Client: The target is a WGR domain-containing protein from an unclassified Sphingopyxis, possibly a single domain of it: MGSIEKYLTSPNDQEQVVISKRDDATFTFQRRWRDGTGWGPLGPECGIYDSALTAETEAMQQVPWMAKLRQ

The starting design is an 82-residue minibinder: SYKEEAALISDDELEAIVKKTVADANAFVDAKVAAGDDSEEIIALKAMADHLQDMYDNGEEKYLIYSQAVHARRLLKRLQAQ

In silico complex, binder last:
């Protein structure tokens, strides 16, 4: 189990991107969605990267509501 | 974007990119490990190459596989230049 580096929550509060450091010195992002008042389970690891910044940048390219943050 | 770049490559070209990238990364890692290098960058490169192979074997989307390959190759080139 790795450690969480950052949470990024959508403006409508319905989705979250979680940036994590893995035990093998790499970084990933996962998506999860609201399930009532809490969060549903984390989705699959969306790629393995060599920095948290790279993982966040890739999330910005792949996740629609995050693409607006690159403006 | 990698999605646009991936759309321009054939399935055969993607397979070749994956095989070449994994082979080159593993060869570099093996040499460094044999020389006693256990740095985080070597560990990360191995993990990224293994993940690339796993993504390909599991039939992940082409653009995801391509993006992984690009980042693994970028790290490999940086380490080779040192």
């Amino acid at each position: 189990m790795g450690s969480i580096e950052k949470y990024l929550t959508s403006p409508n509060d319905q989705e979250q991107v979680v940036i994590s450091k893995r035990d093998d010195a790499t970084f990933t992002f996962q998506r999860r969605w609201r399930d009532g008042t809490g969060w549903g389970p984390l989705g699959p690891e969306c790629g393995i990267y060599d920095s948290a910044l790279t993982a966040e940048t890739e999330a910005m390219q792949q996740v629609p509501w995050m693409a607006k943050l690159r403006q | 974007s990698y999605k646009e770049e991936a759309a321009l490559i054939s399935d055969d070209e993607l397979e070749a990119i994956v095989k070449k990238t994994v082979a080159d990364a593993n060869a570099f890692v093996d040499a460094k490990v044999a020389a006693g290098d256990d740095s985080e960058e070597i560990i990360a490169l191995k993990a990224m190459a293994d993940h690339l192979q796993d993504m390909y074997d599991n039939g992940e989307e082409k653009y995801l596989i391509y993006s992984q390959a690009v980042h693994a190759r970028r790290l490999l080139k940086r380490l080779q230049a040192q």

Where is the site?

Consultant: It spans the target's R22 to T26, the loop from E45 to D50, and helical residues T54, E58, Q61 and Q62. Every structure and outcome here is a model's prediction, plausible but untested. Swaps are always in the binder, and each variant is compared with the template, the best design so far.

Client: What does Y2W + I43L + A44R do?

Consultant: These sit in helices 1 and 3, with no known contacts because the starting design has no reliable pose. The set is predicted to be harmful. The binder still finds no settled position, so contacts offer no explanation.

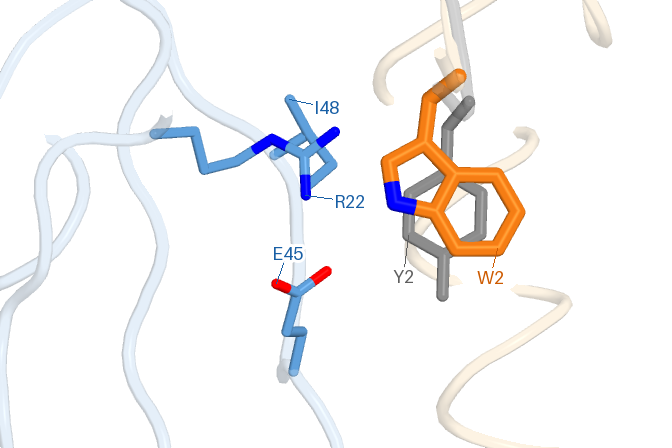
Y2W near target R22, E45 and I48, with the old binder laid onto the new pose; the old side chain is gray, the new one orange and target residues blue. Throughout, dashed lines are the polar contacts of just the one model drawn; the text counts only contacts that most of the models share.

Client: And H51Q + H71Y + L75R?

Consultant: H51 is in helix 3 and the others in helix 4, again without defined partners. This is a predicted loss, and the pose remains uncertain.

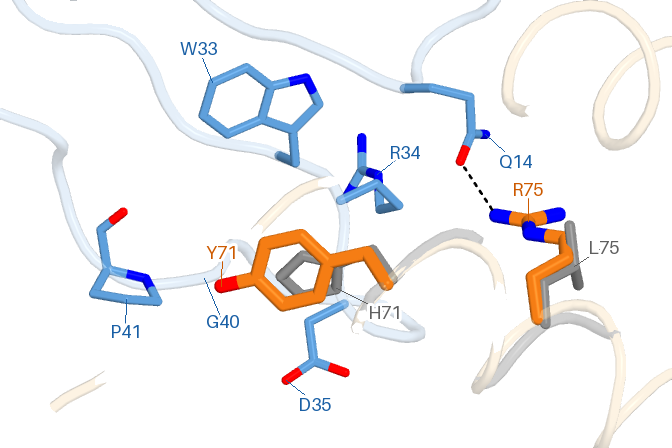
H71Y and L75R with target W33, R34 and D35, the old binder laid onto the new pose.

Client: What about H51Y alone?

Consultant: The histidine has no assignable contacts. The variant is expected to be a much stronger binder and becomes the template. A clear pose appears, with Y51 lying against target G47 and I48 and hydrogen-bonding to the backbone of E45 and G47. Its longer reach probably anchors this version of the binder to the loop.

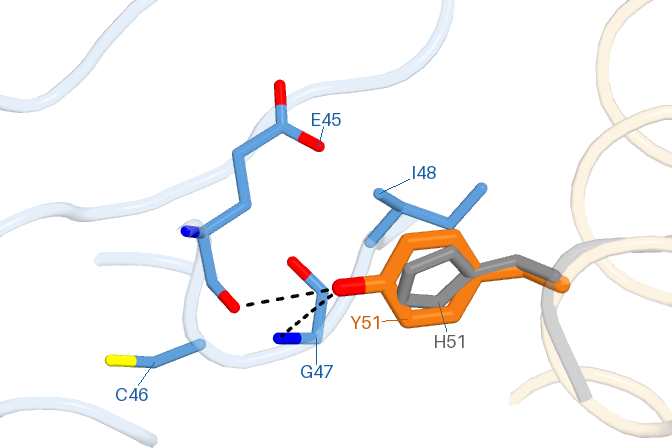
H51Y with target E45, C46, G47 and I48.

Client: How does I43R fare?

Consultant: I43, in helix 3, rests against target D24. The swap is expected to hurt. Despite its opposite charge, arginine only grazes D24, and binder A44 loses target A25. A flexible side chain may support this edge less well here.

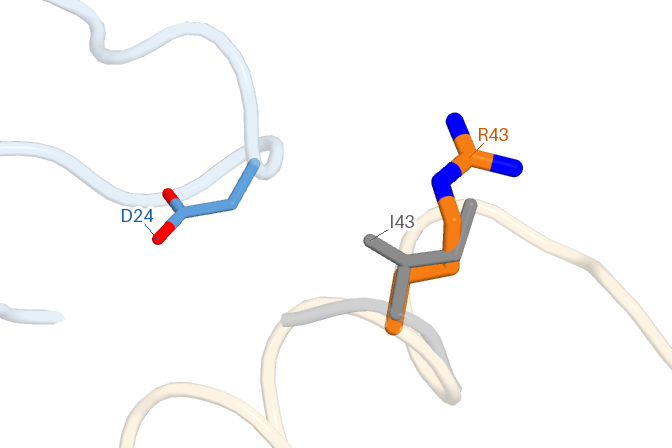
I43R beside target D24.

Client: What happens with E40S + Q68S + L75Y?

Consultant: E40 touches target A25, Q68 lies against target I48 and hydrogen-bonds to its backbone, and L75 touches target D50. Together they give a large predicted loss. Y75 keeps its contact, but both serines largely let go, and binder M48 and H71 lose contacts too. Serine may be too short, though no swap is isolated.

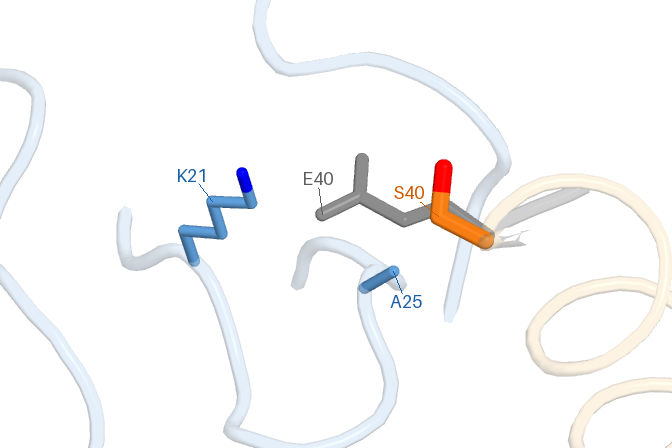
E40S with target K21 and A25.

Client: And M48N?

Consultant: Binder M48, in helix 3, nestles against target I48, Y49 and D50. The swap is predicted to be very harmful, and the pose dissolves. A short polar amide probably cannot replace methionine's long nonpolar surface.

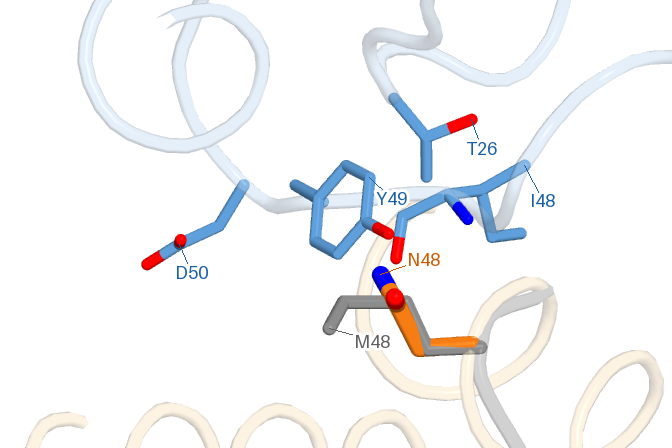
M48N with target I48, Y49 and D50, the variant laid onto the earlier pose.

Client: What about R74K?

Consultant: R74, in helix 4, has no lasting contact with the target. Lysine is expected to hurt badly, leaving no dependable pose even though the charge is kept. The contacts do not explain this.

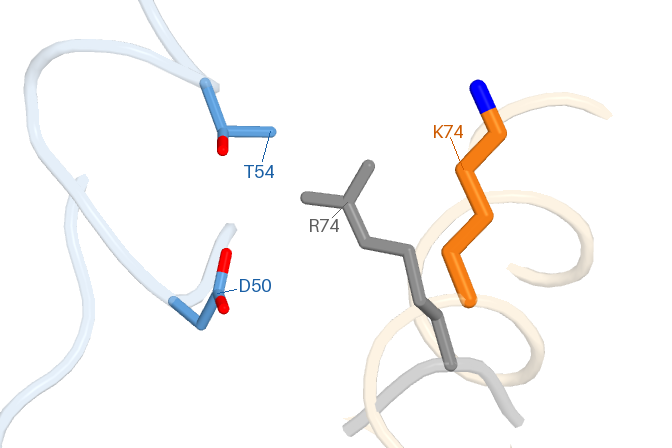
R74K with target D50 and T54.

Client: And Q68F?

Consultant: Q68 is the helix 4 residue that hydrogen-bonds to the backbone of target I48. The variant is expected to be a far weaker binder, with no settled pose. Phenylalanine cannot make that bond, and its ring may crowd the loop.

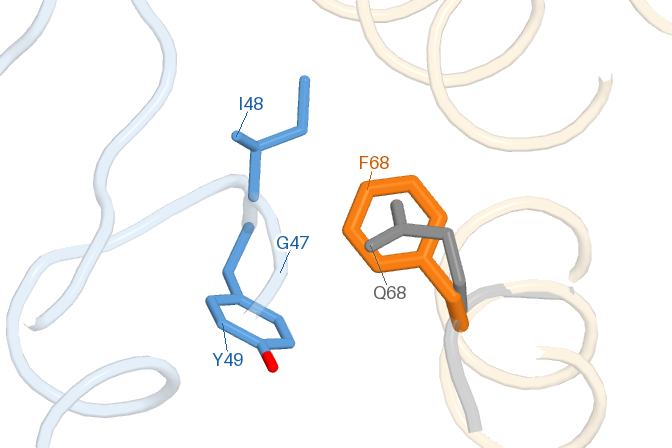
Q68F with target G47, I48 and Y49, the variant laid onto the earlier pose.

Client: What does M48D + Y51H + S67H do?

Consultant: Binder M48 and Y51 hold the target loop, while S67 hydrogen-bonds to target E58. The result is a large predicted loss, and the pose is gone. Aspartate near target D50 could be repelled, but three interface residues change at once, so the cause is unclear.

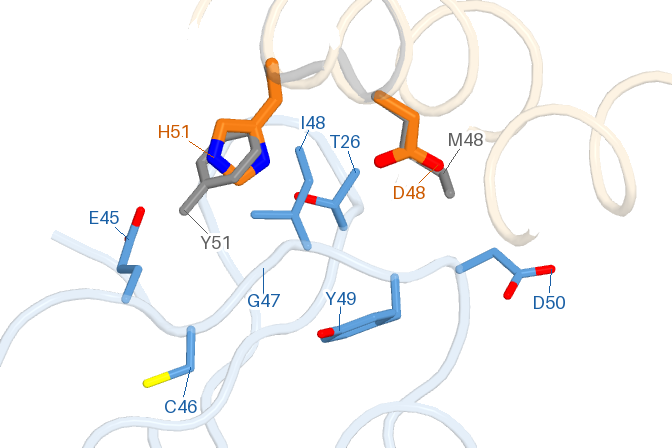
Y51H and M48D with the target loop from E45 to D50, the variant laid onto the earlier pose.

Client: How about E40D + I43K + L64M?

Consultant: E40 and I43 touch target A25 and D24, and L64, in helix 4, brushes target Q62. The set is predicted to be harmless but no improvement, so the template stays. D40 keeps A25, K43 only grazes D24, and M64 reaches target C46. Binder Y51 adds a hydrogen bond to target E45, while H71 loses packing against target E58. These changes may cancel.

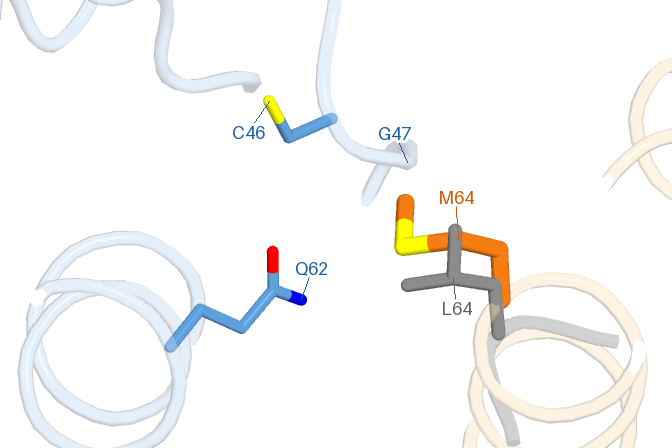
L64M with target C46, G47 and Q62.

Client: And R78Q?

Consultant: R78, in helix 4, forms a salt bridge with target D50. Glutamine is expected to hurt severely. No reliable pose survives, probably because a neutral side chain cannot supply the charge pairing.

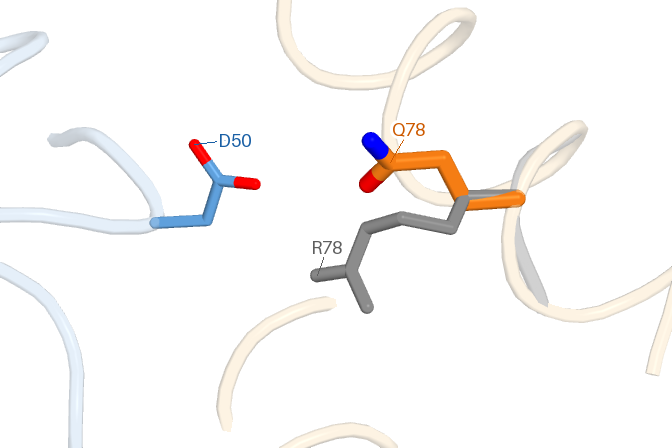
R78Q near target D50, the variant laid onto the earlier pose.

Client: What about R78Y?

Consultant: It replaces the same partner of target D50, and is also predicted to be very harmful. The pose is lost with a large neutral residue too, suggesting that charge matters more than bulk.

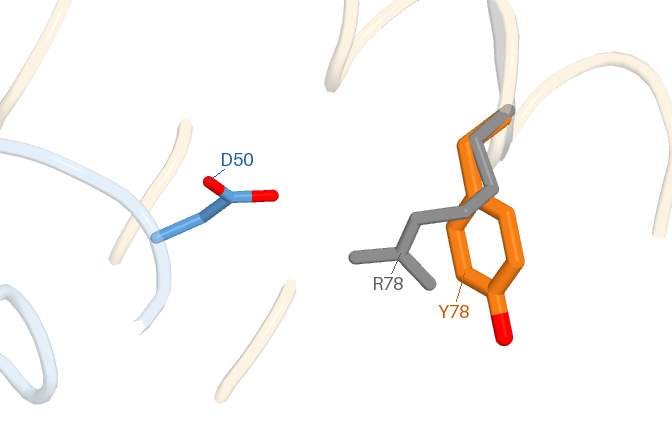
R78Y near target D50, the variant laid onto the earlier pose.

Client: How does L64P fare?

Consultant: L64 makes only glancing contact with target Q62. Proline is a predicted gain and joins Y51 in the template. It has no steady target contact itself, but binder Y63 gains a hydrogen bond to target E58, while H71 stops packing against E58. Proline restricts the backbone, so it may position its neighbor better.

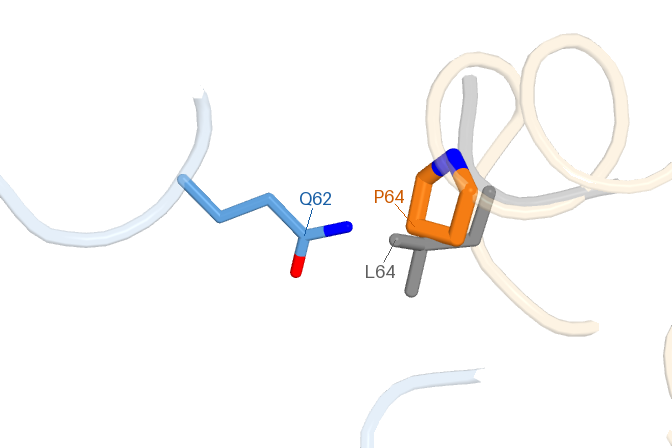
L64P near target Q62.

Client: And H71K?

Consultant: H71, in helix 4, lies against target Y49 and T54 and hydrogen-bonds to E58. A large loss is predicted, with no clear pose. Lysine could pair with glutamate, but probably lacks the flat ring that fits between the target's loop and helix.

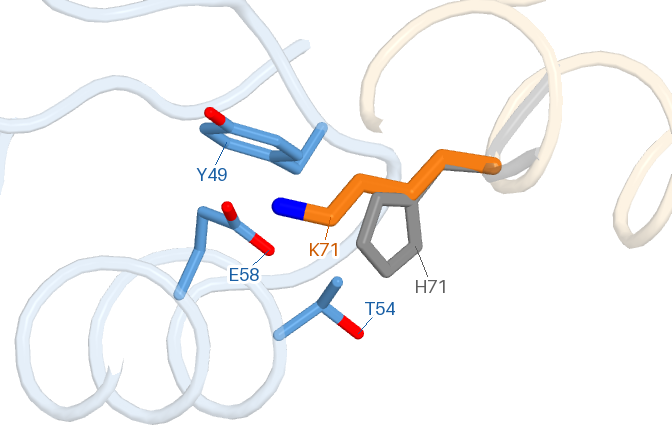
H71K with target Y49, T54 and E58, the variant laid onto the earlier pose.

Client: What does A44T + Y63N + L75Y do?

Consultant: A44 touches target A25, Y63 bonds to target E58 and leans on Q62, and L75 touches target D50. This is expected to be a much weaker binder. T44 shifts to target T26 and D50, Y75 keeps D50, and N63 makes no lasting contact. Binder I43 and A47 lose target D24, and M48 loses D50. Shortening Y63 or displacing helix 3 could each contribute.

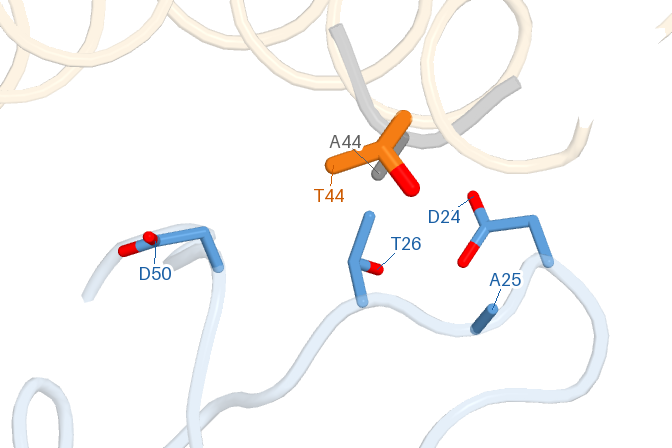
A44T with target D24, A25, T26 and D50.

Client: And Y2L + I43R + Y51H?

Consultant: Y2 grazes target E58, I43 rests on target D24, and Y51 lies against target G47 and I48 while bonding to the E45 backbone. The combination is predicted to be helpful, and all three swaps enter the template.

L2 and R43 only skim their partners, and H51 keeps the packing without the bond. Binder K3 and Y63 gain target Q61, and P64 gains Q62, while A44, A47 and L75 lose their hold on target A25, D24 and D50. The binder seems to lean toward the target helix. No single swap earns the credit, and I43R alone is a predicted loss in an earlier template.

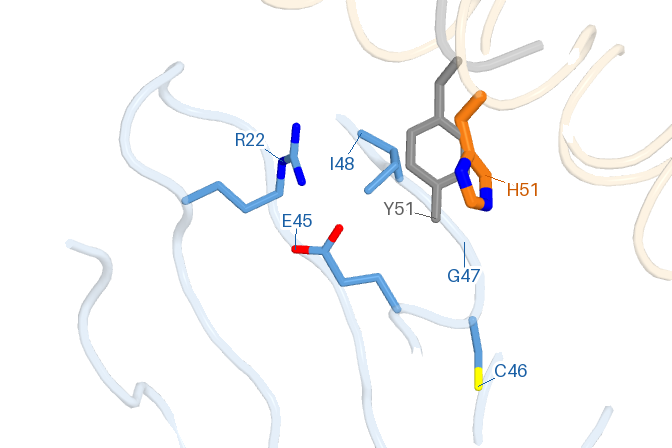
Y51H with target R22, E45, G47 and I48.

Client: What does H51Y do in this template?

Consultant: H51 sits against target G47 and I48. Here tyrosine is expected to hurt greatly, although it keeps that packing and restores backbone bonds to target E45 and G47. The contacts do not account for the reversal. The preferred ring apparently depends on positions 2, 43 and 64, where this template differs from the start.

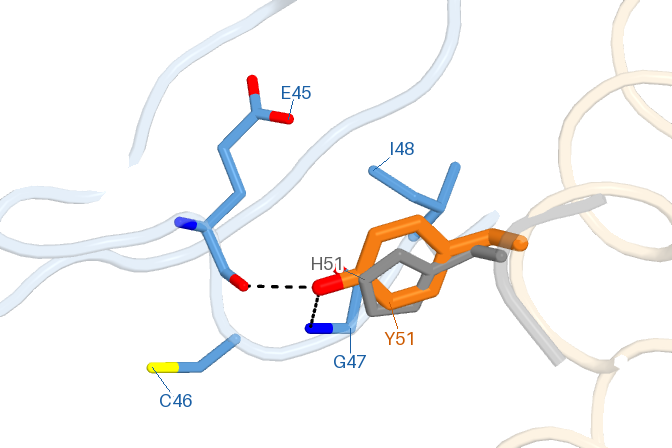
H51Y with the target loop from E45 to I48.

Client: And L2I?

Consultant: L2, in helix 1, just brushes target E58. The swap is predicted to be harmless, with no real gain, so leucine stays. Isoleucine brushes E58 too, though binder K3 loses packing against target Q61. Such a marginal contact probably cannot distinguish two similar side chains.

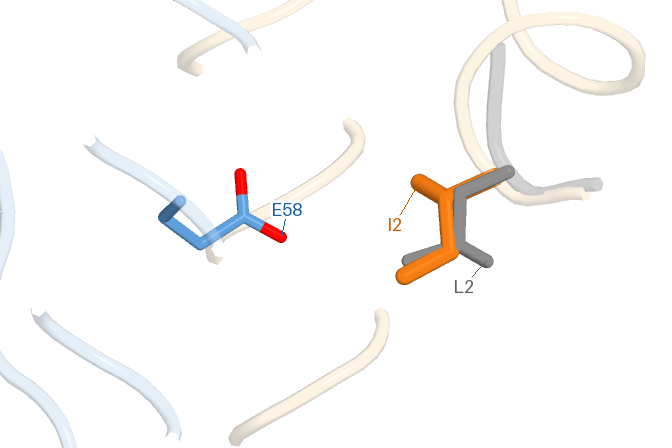
L2I near target E58.

Client: What about L2F + E40Q + A47G?

Consultant: L2 grazes target E58, E40 touches target A25, and A47 lightly meets target R22, D24, T26 and I48. The set gives a large predicted loss. F2 skims target E58 and Q61, Q40 keeps A25, and G47 in the binder grazes only D24 and I48. Glycine may loosen helix 3, or the larger ring at position 2 may fit poorly.

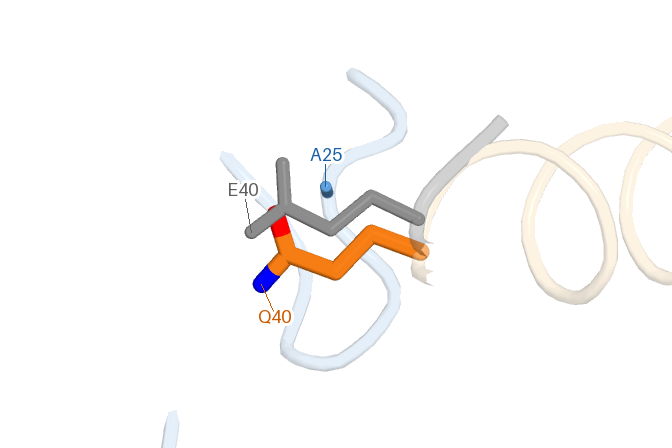
E40Q beside target A25.

Client: Which design is best overall?

Consultant: The one carrying Y2L + I43R + L64P, with histidine back at 51. It has a confident modelled interface and is expected to be a far stronger binder than the start: SLKEEAALISDDELEAIVKKTVADANAFVDAKVAAGDDSEEIRALKAMADHLQDMYDNGEEKYPIYSQAVHARRLLKRLQAQ

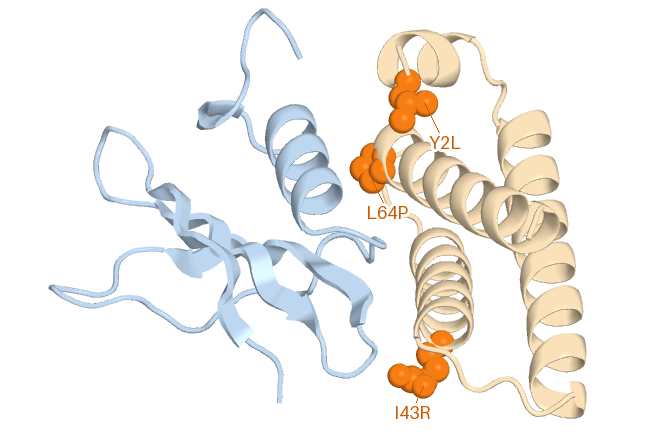
The whole final complex, with the target pale blue, the binder pale orange and side chains that differ from the start as orange spheres.

Client: So what does this target want from a binder?

Consultant: The predictions favor helices 3 and 4 gripping the target loop around I48. That takes a long nonpolar side chain at binder position 48, an amide at 68 for the loop backbone, and a ring at 51, with histidine preferred in this design. They also favor arginine at 78 for target D50, histidine at 71 against target Y49, T54 and E58, and proline at 64.

The hydroxyls of binder S67 and Y63 bond to target E58, K3 reaches target Q61 and E40 touches target A25, although none is tested alone. Keep R74, whose role is unexplained.

Avoid short polar residues at 48, neutral ones at 78, phenylalanine at 68 and lysine at 71 or 74. Recheck a swap whenever the template changes, because extra hydrogen bonds do not guarantee stronger predicted binding.